Substitutions in a minibinder against ribonuclease VapC

The target is ribonuclease VapC from Thiotrichales: MNVNKLLDTCILIDFSHGKPAAQAFIDSLELAPCISVLTVTEILAGIRNQREQVLFENLFSLWEVLPVTQTIATQGGKWLNQYLRSHGTDFVDAILAASAKVHHLELVTCNIKHFPMFPQLAAPYSTSL

The starting minibinder is: DIAEIAFLALLFKSLKQAIRMLKKQIKRSKDEKEKKRLKKLIKKLKAKAAKAEKELKKAAKKQ

Co-folded model of the target and the binder:
């Protein structure tokens, strides 16, 4: 399987905060990952200093940043309707899942409970580390 | 700090991959104007990669 990865915001936050498991996971990647435009928004909203902002913006300029197309929004809306109450799936989770489906990407997240549409999903590392 | 070292390493790796992908695009392109544009971009990315590597080595010595 030659599937590239779509990283959830939590992975990049853990990485930027120096979590060793996140840094090891990111270092193991053979290909630059994909992210959603919503992930760009979430990361920049949480930026702690200008140096971190510059580093992330440089990375985002080299990675594939996926727009939220109407096709993605439609699939995301259906999953949000289906799973919001039962699994706590919010609109960002639903769009991320839809992006992974539409682009045939492997979703990478530590919040696996929010993605019941992917029953085989496993976190890339323990959240306790 | 340790997070900056990890960021610089990731940036360097990402730049190297971008260069590799652009080289593949040049091999497959039949448009000479596109090839020239891609070669200029590769040159720019190589300079950024060299700068990132230098900063990475400098940061690693401070650790």
């Amino acid at each position: 399987m030659n599937v590239n990865k779509l990283l959830d915001t939590c992975i990049l936050i853990d990485f930027s905060h120096g979590k060793p498991a996140a840094q090891a996971f990111i270092d193991s990647l053979e290909l630059a990952p994909c992210i959603s435009v919503l992930t760009v928004t979430e990361i920049l909203a949480g930026i702690r200093n200008q140096r971190e902002q510059v580093l992330f913006e440089n990375l985002f300029s080299l990675w594939e940043v996926l727009p939220v197309t109407q096709t993605i929004a439609t699939q995301g809306g259906k999953w949000l309707n289906q799973y919001l109450r039962s699994h706590g799936t919010d609109f960002v989770d639903a769009i991320l899942a839809a992006s992974a489906k539409v682009h045939h990407l492997e979703l990478v997240t530590c919040n696996i409970k929010h993605f019941p549409m992917f029953p085989q999903l496993a976190a890339p590392y323990s959240t306790s580390l | 700090d340790i997070a900056e070292i990890a960021f610089l390493a990731l940036l360097f790796k990402s730049l190297k991959q971008a260069i590799r992908m652009l080289k593949k695009q040049i091999k497959r392109s039949k448009d000479e104007k596109e090839k020239k544009r891609l070669k200029k971009l590769i040159k720019k990315l190589k300079a950024k990669a060299a700068k990132a590597e230098k900063e990475l080595k400098k940061a690693a010595k401070k650790q």

All structures and binding effects described here are predicted by computation, and none has been measured.

The first variant makes F7L in the binder's first helix, where phenylalanine rests against target F15, S16, L55, F56 and L59. The substitution is predicted to improve binding, and this variant becomes the incumbent. Leucine keeps only target L55 and F56, but binder L8 now reaches target L55, and binder K13 and Q17 gain hydrogen bonds to the target backbone, while a few other packing contacts disappear. The smaller side chain may let the helix settle more comfortably.

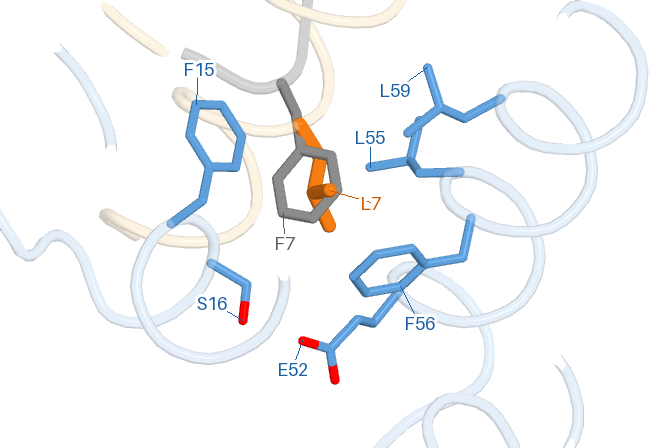
F7L is shown with target F15, S16, E52, L55, F56 and L59, with the old side chain in gray, the new one in orange and target residues in blue. Here and below, any dashes link polar atoms that lie close in one sampled model; the discussion ignores those that don't recur across predictions.

K13M replaces a first-helix lysine that hydrogen bonds to the backbone of target I26, D27 and L29. It is predicted to be severely damaging and is dropped. No reliable pose emerges, so the new contacts are unknown. Methionine cannot donate hydrogen bonds to backbone carbonyls, which suggests that a polar anchor has been lost.

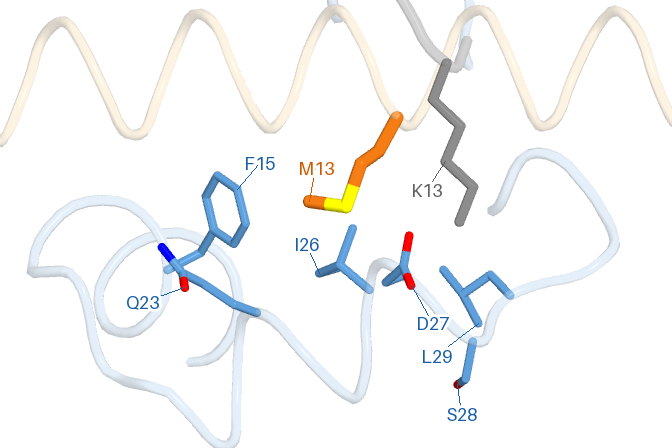
K13M is shown with target F15, Q23, I26, D27, S28 and L29.

One turn earlier, L10A shortens a leucine that sits among target F15, I26, L59 and W63. This variant is predicted to bind worse than the incumbent, so leucine stays. Alanine reaches only target L59, and binder K13 loses its bond to target I26. Binder L7 picks up target F15 and E52, apparently too little to replace the lost hydrophobic packing.

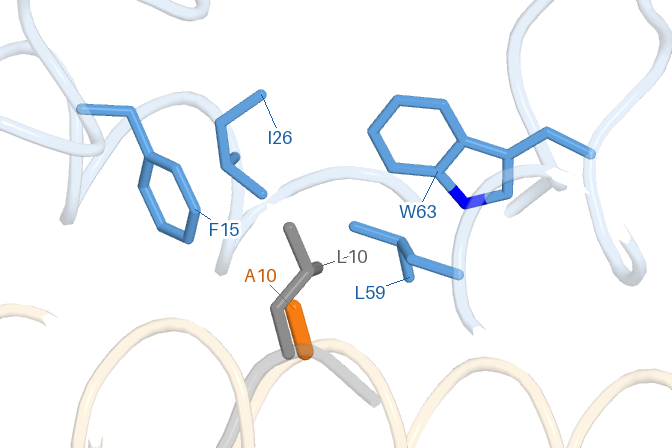
L10A is shown with target F15, I26, L59 and W63.

K13R exchanges the lysine bonded to the backbone of target I26, D27 and L29 for another positive residue. It is predicted to impair binding and is not kept. Arginine lies against target D27 and forms a salt bridge with it, but the backbone bonds are gone. In this pose, lysine's compact amine probably fits the cluster of carbonyls better than a broad, flat guanidinium group.

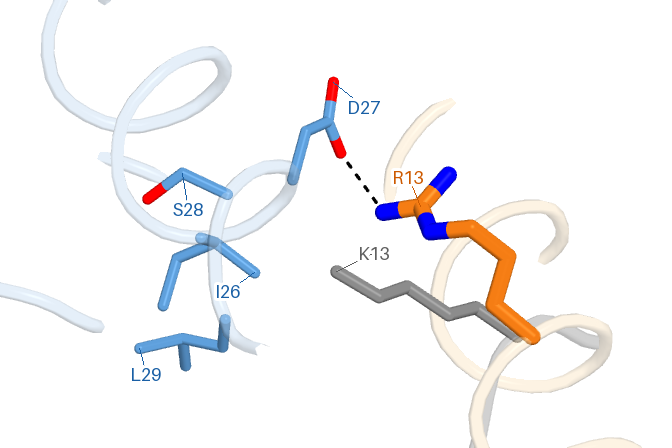
K13R is shown with target I26, D27, S28 and L29.

The next variant combines M21V and K24R in the first helix with K48M in the second. None of the original residues touches the target consistently. The combination is predicted to bind far worse and is discarded. V21 and R24 also lack lasting contacts, M48 grazes target N58, and the binder shifts, losing the bond from its Q17 to the backbone of target E30. The harm cannot be assigned to any one substitution.

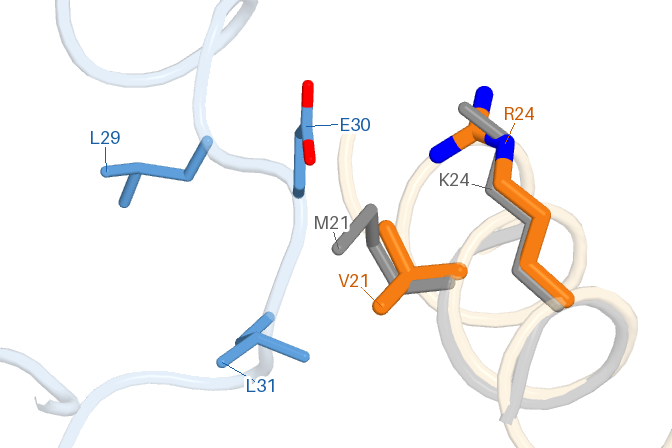
M21V and K24R are shown near target L29, E30 and L31, with the old binder laid onto the new pose.

S14R replaces a small residue in the middle of the first helix that touches target L62 and hydrogen bonds to target W63. The prediction is a large loss of binding, and serine stays. Arginine bonds instead to the backbone of target I26, while binder K13 loses its bonds to target I26 and L29. The long side chain seems to intrude on its neighbor's site.

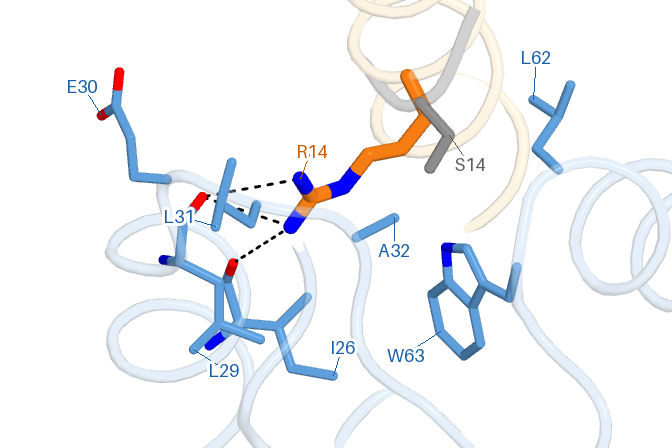
S14R is shown with target I26, L29, E30, L31, A32, L62 and W63.

I2Q, A6N and K13Y come together in the first helix. In the incumbent, I2 brushes target H17 and G18, A6 contacts target F15, and K13 holds the target backbone. The variant is predicted to be strongly damaging and is set aside. Q2 has no stable partner, N6 hydrogen bonds to target Q23 and the S16 backbone, and Y13 lies against target D27, retaining only that backbone bond. Binder L10 and S14 also lose some packing. Removing the lysine is a plausible cause, given the earlier variants there, but it is not isolated here.

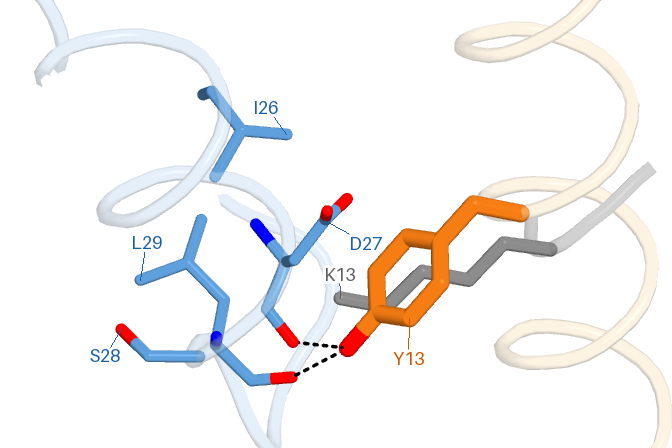
K13Y is shown with target I26, D27, S28 and L29.

L11F enlarges a first-helix leucine that rests on target N58. It is predicted to be tolerated without clear benefit, so the incumbent stands. Phenylalanine touches target N58 and L62, and binder E4 gains contact with target L55. There appears to be room for a ring, but extra contacts need not bring better predicted binding.

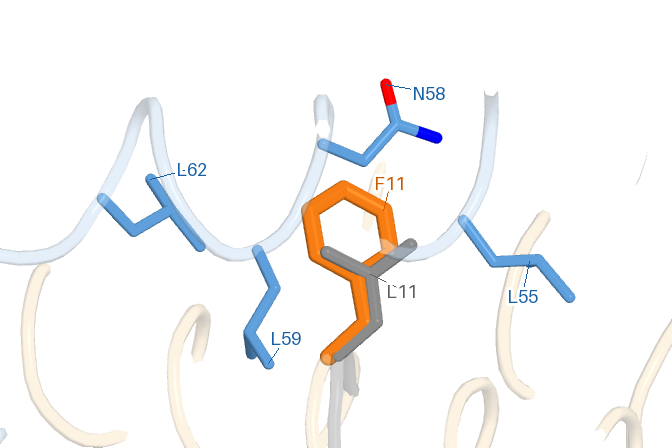
L11F is shown with target L55, N58, L59 and L62.

Farther along the helix, Q17F replaces a glutamine that hydrogen bonds to the backbone of target E30. The substitution is predicted to be advantageous and joins F7L in the incumbent. The ring lies along the target loop of L29, E30, L31 and A32, while binder K13 gains packing against target D27 and L29 but loses its bond to I26. Covering this partly nonpolar loop probably outweighs the lost hydrogen bonds.

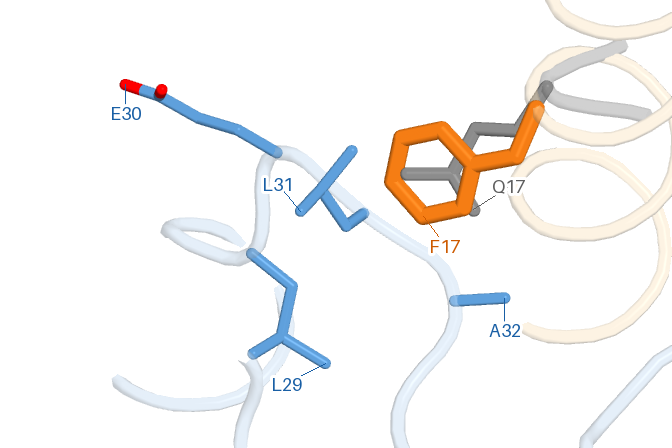
Q17F is shown with target L29, E30, L31 and A32.

A6N now appears alone, replacing the alanine that touches target F15. This variant is predicted to bind better and becomes the incumbent. Asparagine keeps that contact and adds hydrogen bonds to target Q23 and the backbone of F15 and S16, while binder L7 gains contact with target S16. A short amide seems well suited to this polar edge of the site. Its earlier appearance with I2Q and K13Y shows how a combination can conceal a useful substitution.

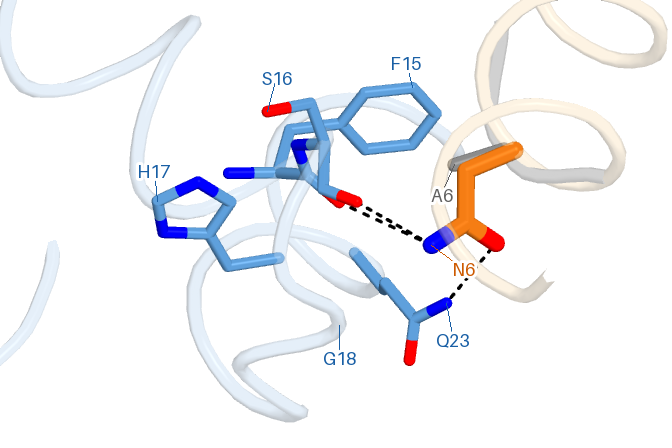
A6N is shown with target F15, S16, H17, G18 and Q23.

The next variant makes L10A, K13R and F17N together. Binder L10 sits among target F15, I26, L59 and W63, K13 bonds to the backbone of target D27 and L29, and F17 covers the target loop from L29 to A32. The combination is predicted to improve binding, and all three substitutions enter the incumbent alongside F7L and A6N.

The binder adopts a shifted pose. A10 touches target F15, R13 lies against target F15 and Q23 and forms a salt bridge with D27, and N17 hydrogen bonds to that same aspartate. Binder D1 gains a salt bridge with target R48, and N6 moves from target F15 and Q23 to H17. L10A and K13R were each predicted to be damaging alone on an earlier incumbent, so their value seems to depend on context. Perhaps the smaller residue at position 10 permits a pose in which arginine and asparagine converge on target D27, although no single substitution can take the credit.

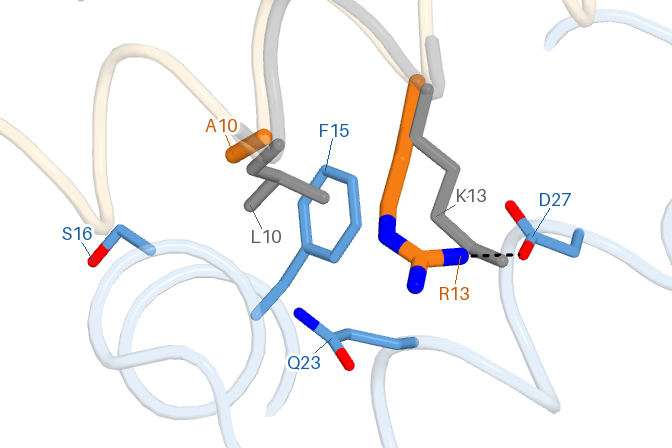
K13R and L10A are shown with target F15, S16, Q23 and D27, with the old binder laid onto the new pose.

L15I changes the branching of a first-helix residue that leans on target L62. Predicted binding is about the same, and leucine is retained. Isoleucine makes the same contact, suggesting that either hydrophobic shape serves here.

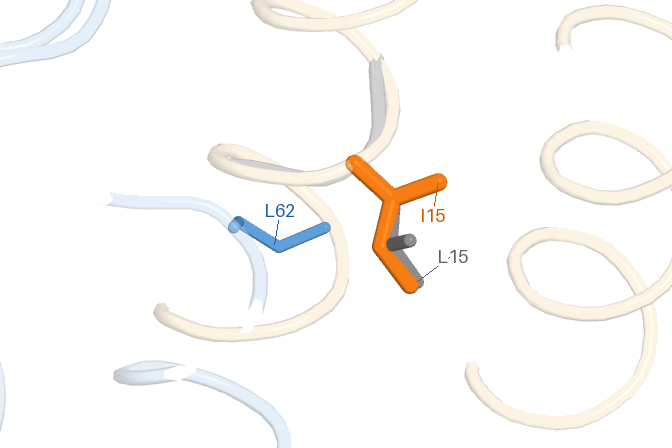
L15I is shown with target L62.

One turn on, A18L enlarges an alanine that has no lasting contact with the target. It is predicted to impair binding greatly and is rejected. Leucine only skims target L62. Binder E4 and L11 gain some packing, but N6 loses its hold on target H17 and R13 leaves target F15. The added bulk may nudge the helix away from those interactions.

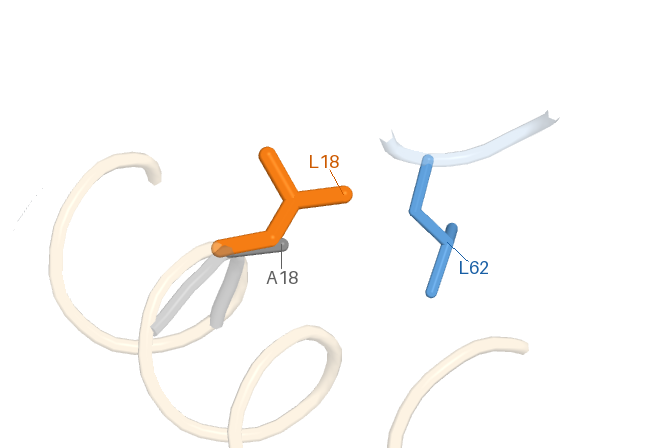
A18L is shown near target L62, with the old binder laid onto the new pose.

L15I, A18L and M21V are then combined. Binder L15 touches target L62, A18 has no regular partner, and M21, in the incumbent's present pose, covers target L29, E30, L31 and A32. This variant is predicted to bind much worse, leaving the incumbent in place. I15 keeps its contact, L18 grazes target L62, and V21 fails to hold the loop. The binder shifts, its D1 loses target R48, and its N6 returns from target H17 to F15. Since L15I alone is tolerated, bulk at position 18 and lost reach at position 21 are the likelier causes.

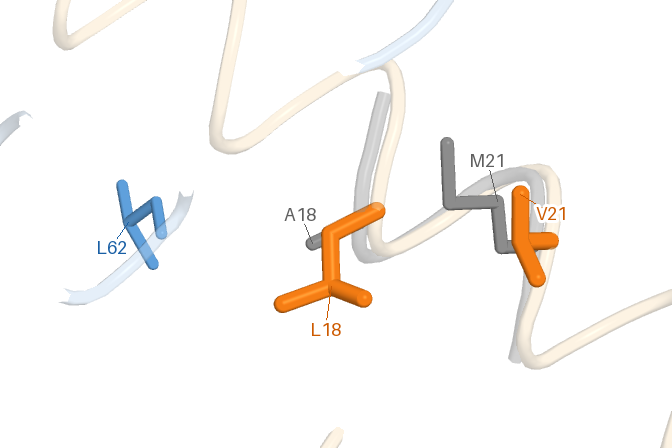
M21V and A18L are shown with target L62, with the old binder laid onto the new pose.

S14L replaces a serine that now only lightly touches target F15, L59, L62 and W63. The substitution is predicted to be damaging and is not carried forward. Leucine packs against all of these residues, but binder R20 loses its hydrogen bond to the backbone of target L29. Although its chemistry matches the patch, the larger side chain may prop the helix away from the loop.

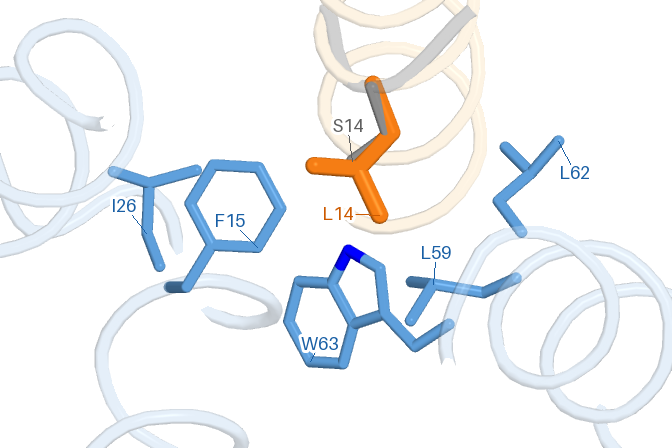
S14L is shown with target F15, I26, L59, L62 and W63.

L7V shortens the leucine now lying against target E52, L55 and F56. Predicted binding falls sharply, so leucine stays. Valine touches target R51, E52 and L55 but misses F56. Binder D1 also loses its salt bridge with target R48, and L11 loses target L59. Taken with F7L, this suggests a preferred size at position 7, with valine too short and phenylalanine, at least in the starting design, too bulky. Valine's lower helix propensity may also contribute.

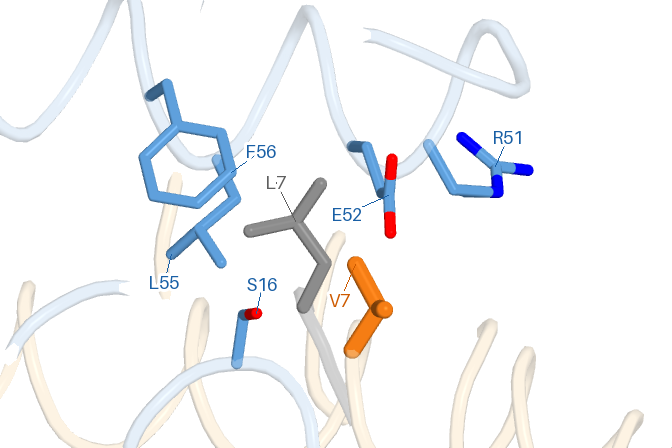
L7V is shown with target S16, R51, E52, L55 and F56.

S14A removes the hydroxyl from the serine that skims target F15, L59, L62 and W63. It is predicted to be tolerated, with no gain to displace the incumbent. Alanine rests against target F15. The hydroxyl thus seems dispensable in this pose, and the arginine and leucine variants point to small size as the important property.

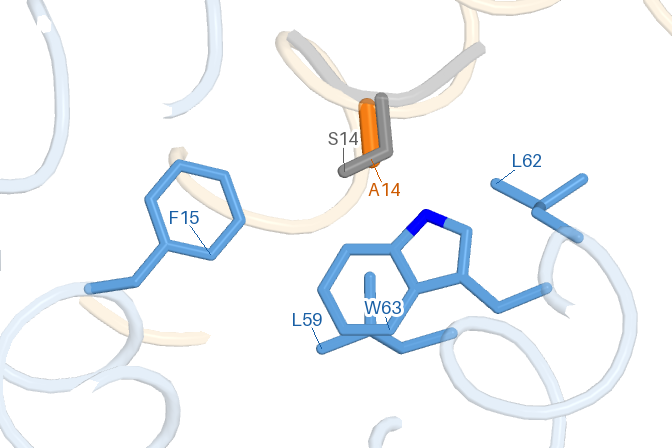
S14A is shown with target F15, L59, L62 and W63.

A9T, L15I and K24R are made together in the first helix. Of the original residues, only L15 has a consistent partner, target L62. The variant is predicted to bind about as well as the incumbent, which is kept. T9 brushes target Q23, I15 stays on target L62, and R24 bonds to the backbone of target E30 while binder R20 loses its bond to target L29. One loop hydrogen bond may simply be traded for another.

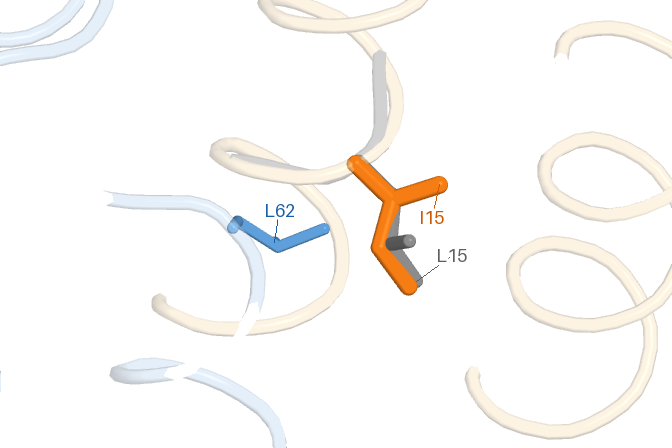
L15I, from the combined variant, is shown with target L62.

The best design overall carries A6N, F7L, L10A, K13R and Q17N relative to the start. It is predicted to bind far better than the starting design, and its interface is modelled with confidence. Its sequence is: DIAEINLLAALFRSLKNAIRMLKKQIKRSKDEKEKKRLKKLIKKLKAKAAKAEKELKKAAKKQ

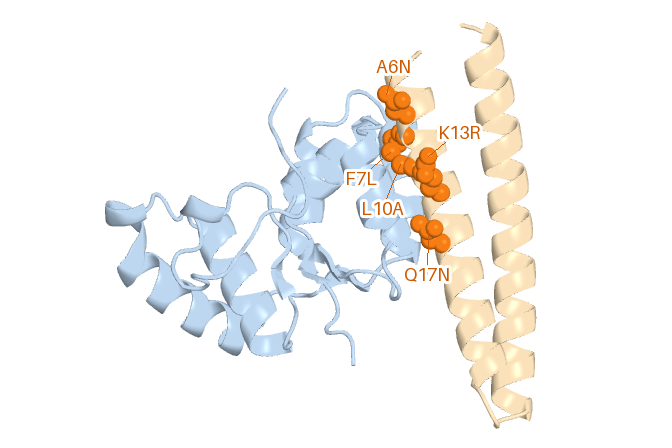
The final complex is shown with the target in pale blue, the binder in pale orange and the side chains that differ from the start as orange spheres.

The predictions favor a binder that lays one helix across the target's hydrophobic patch, using side chains of moderate size. Leucine suits position 7, where it reaches target L55 and F56. Binder L8, L11 and L15 extend this surface over target L55, N58, L59 and L62, with phenylalanine tolerated at 11 and isoleucine at 15. Binder M21 supplies a long, flexible side chain to cover the target loop from L29 to A32.

Around this core, the predictions favor polar anchors. Asparagine at position 6 bonds to the target backbone at H17. Arginine at 13 and asparagine at 17 engage target D27, and are favored as a set with alanine at 10. In the earlier pose, leucine at 10, lysine at 13 and phenylalanine at 17 are preferred. The final model also pairs binder D1 with target R48, binder E4 and E55 with target R51, and binder R20 with the backbone of target D27 and L29, though no variant tests these positions.

The predictions disfavor anything bulky at position 14, where serine or alanine serves, as well as leucine at 18, valine at 7, and a residue at 13 whose side chain cannot donate hydrogen bonds. Valine at 21 is suspect too, although it appears only in combinations.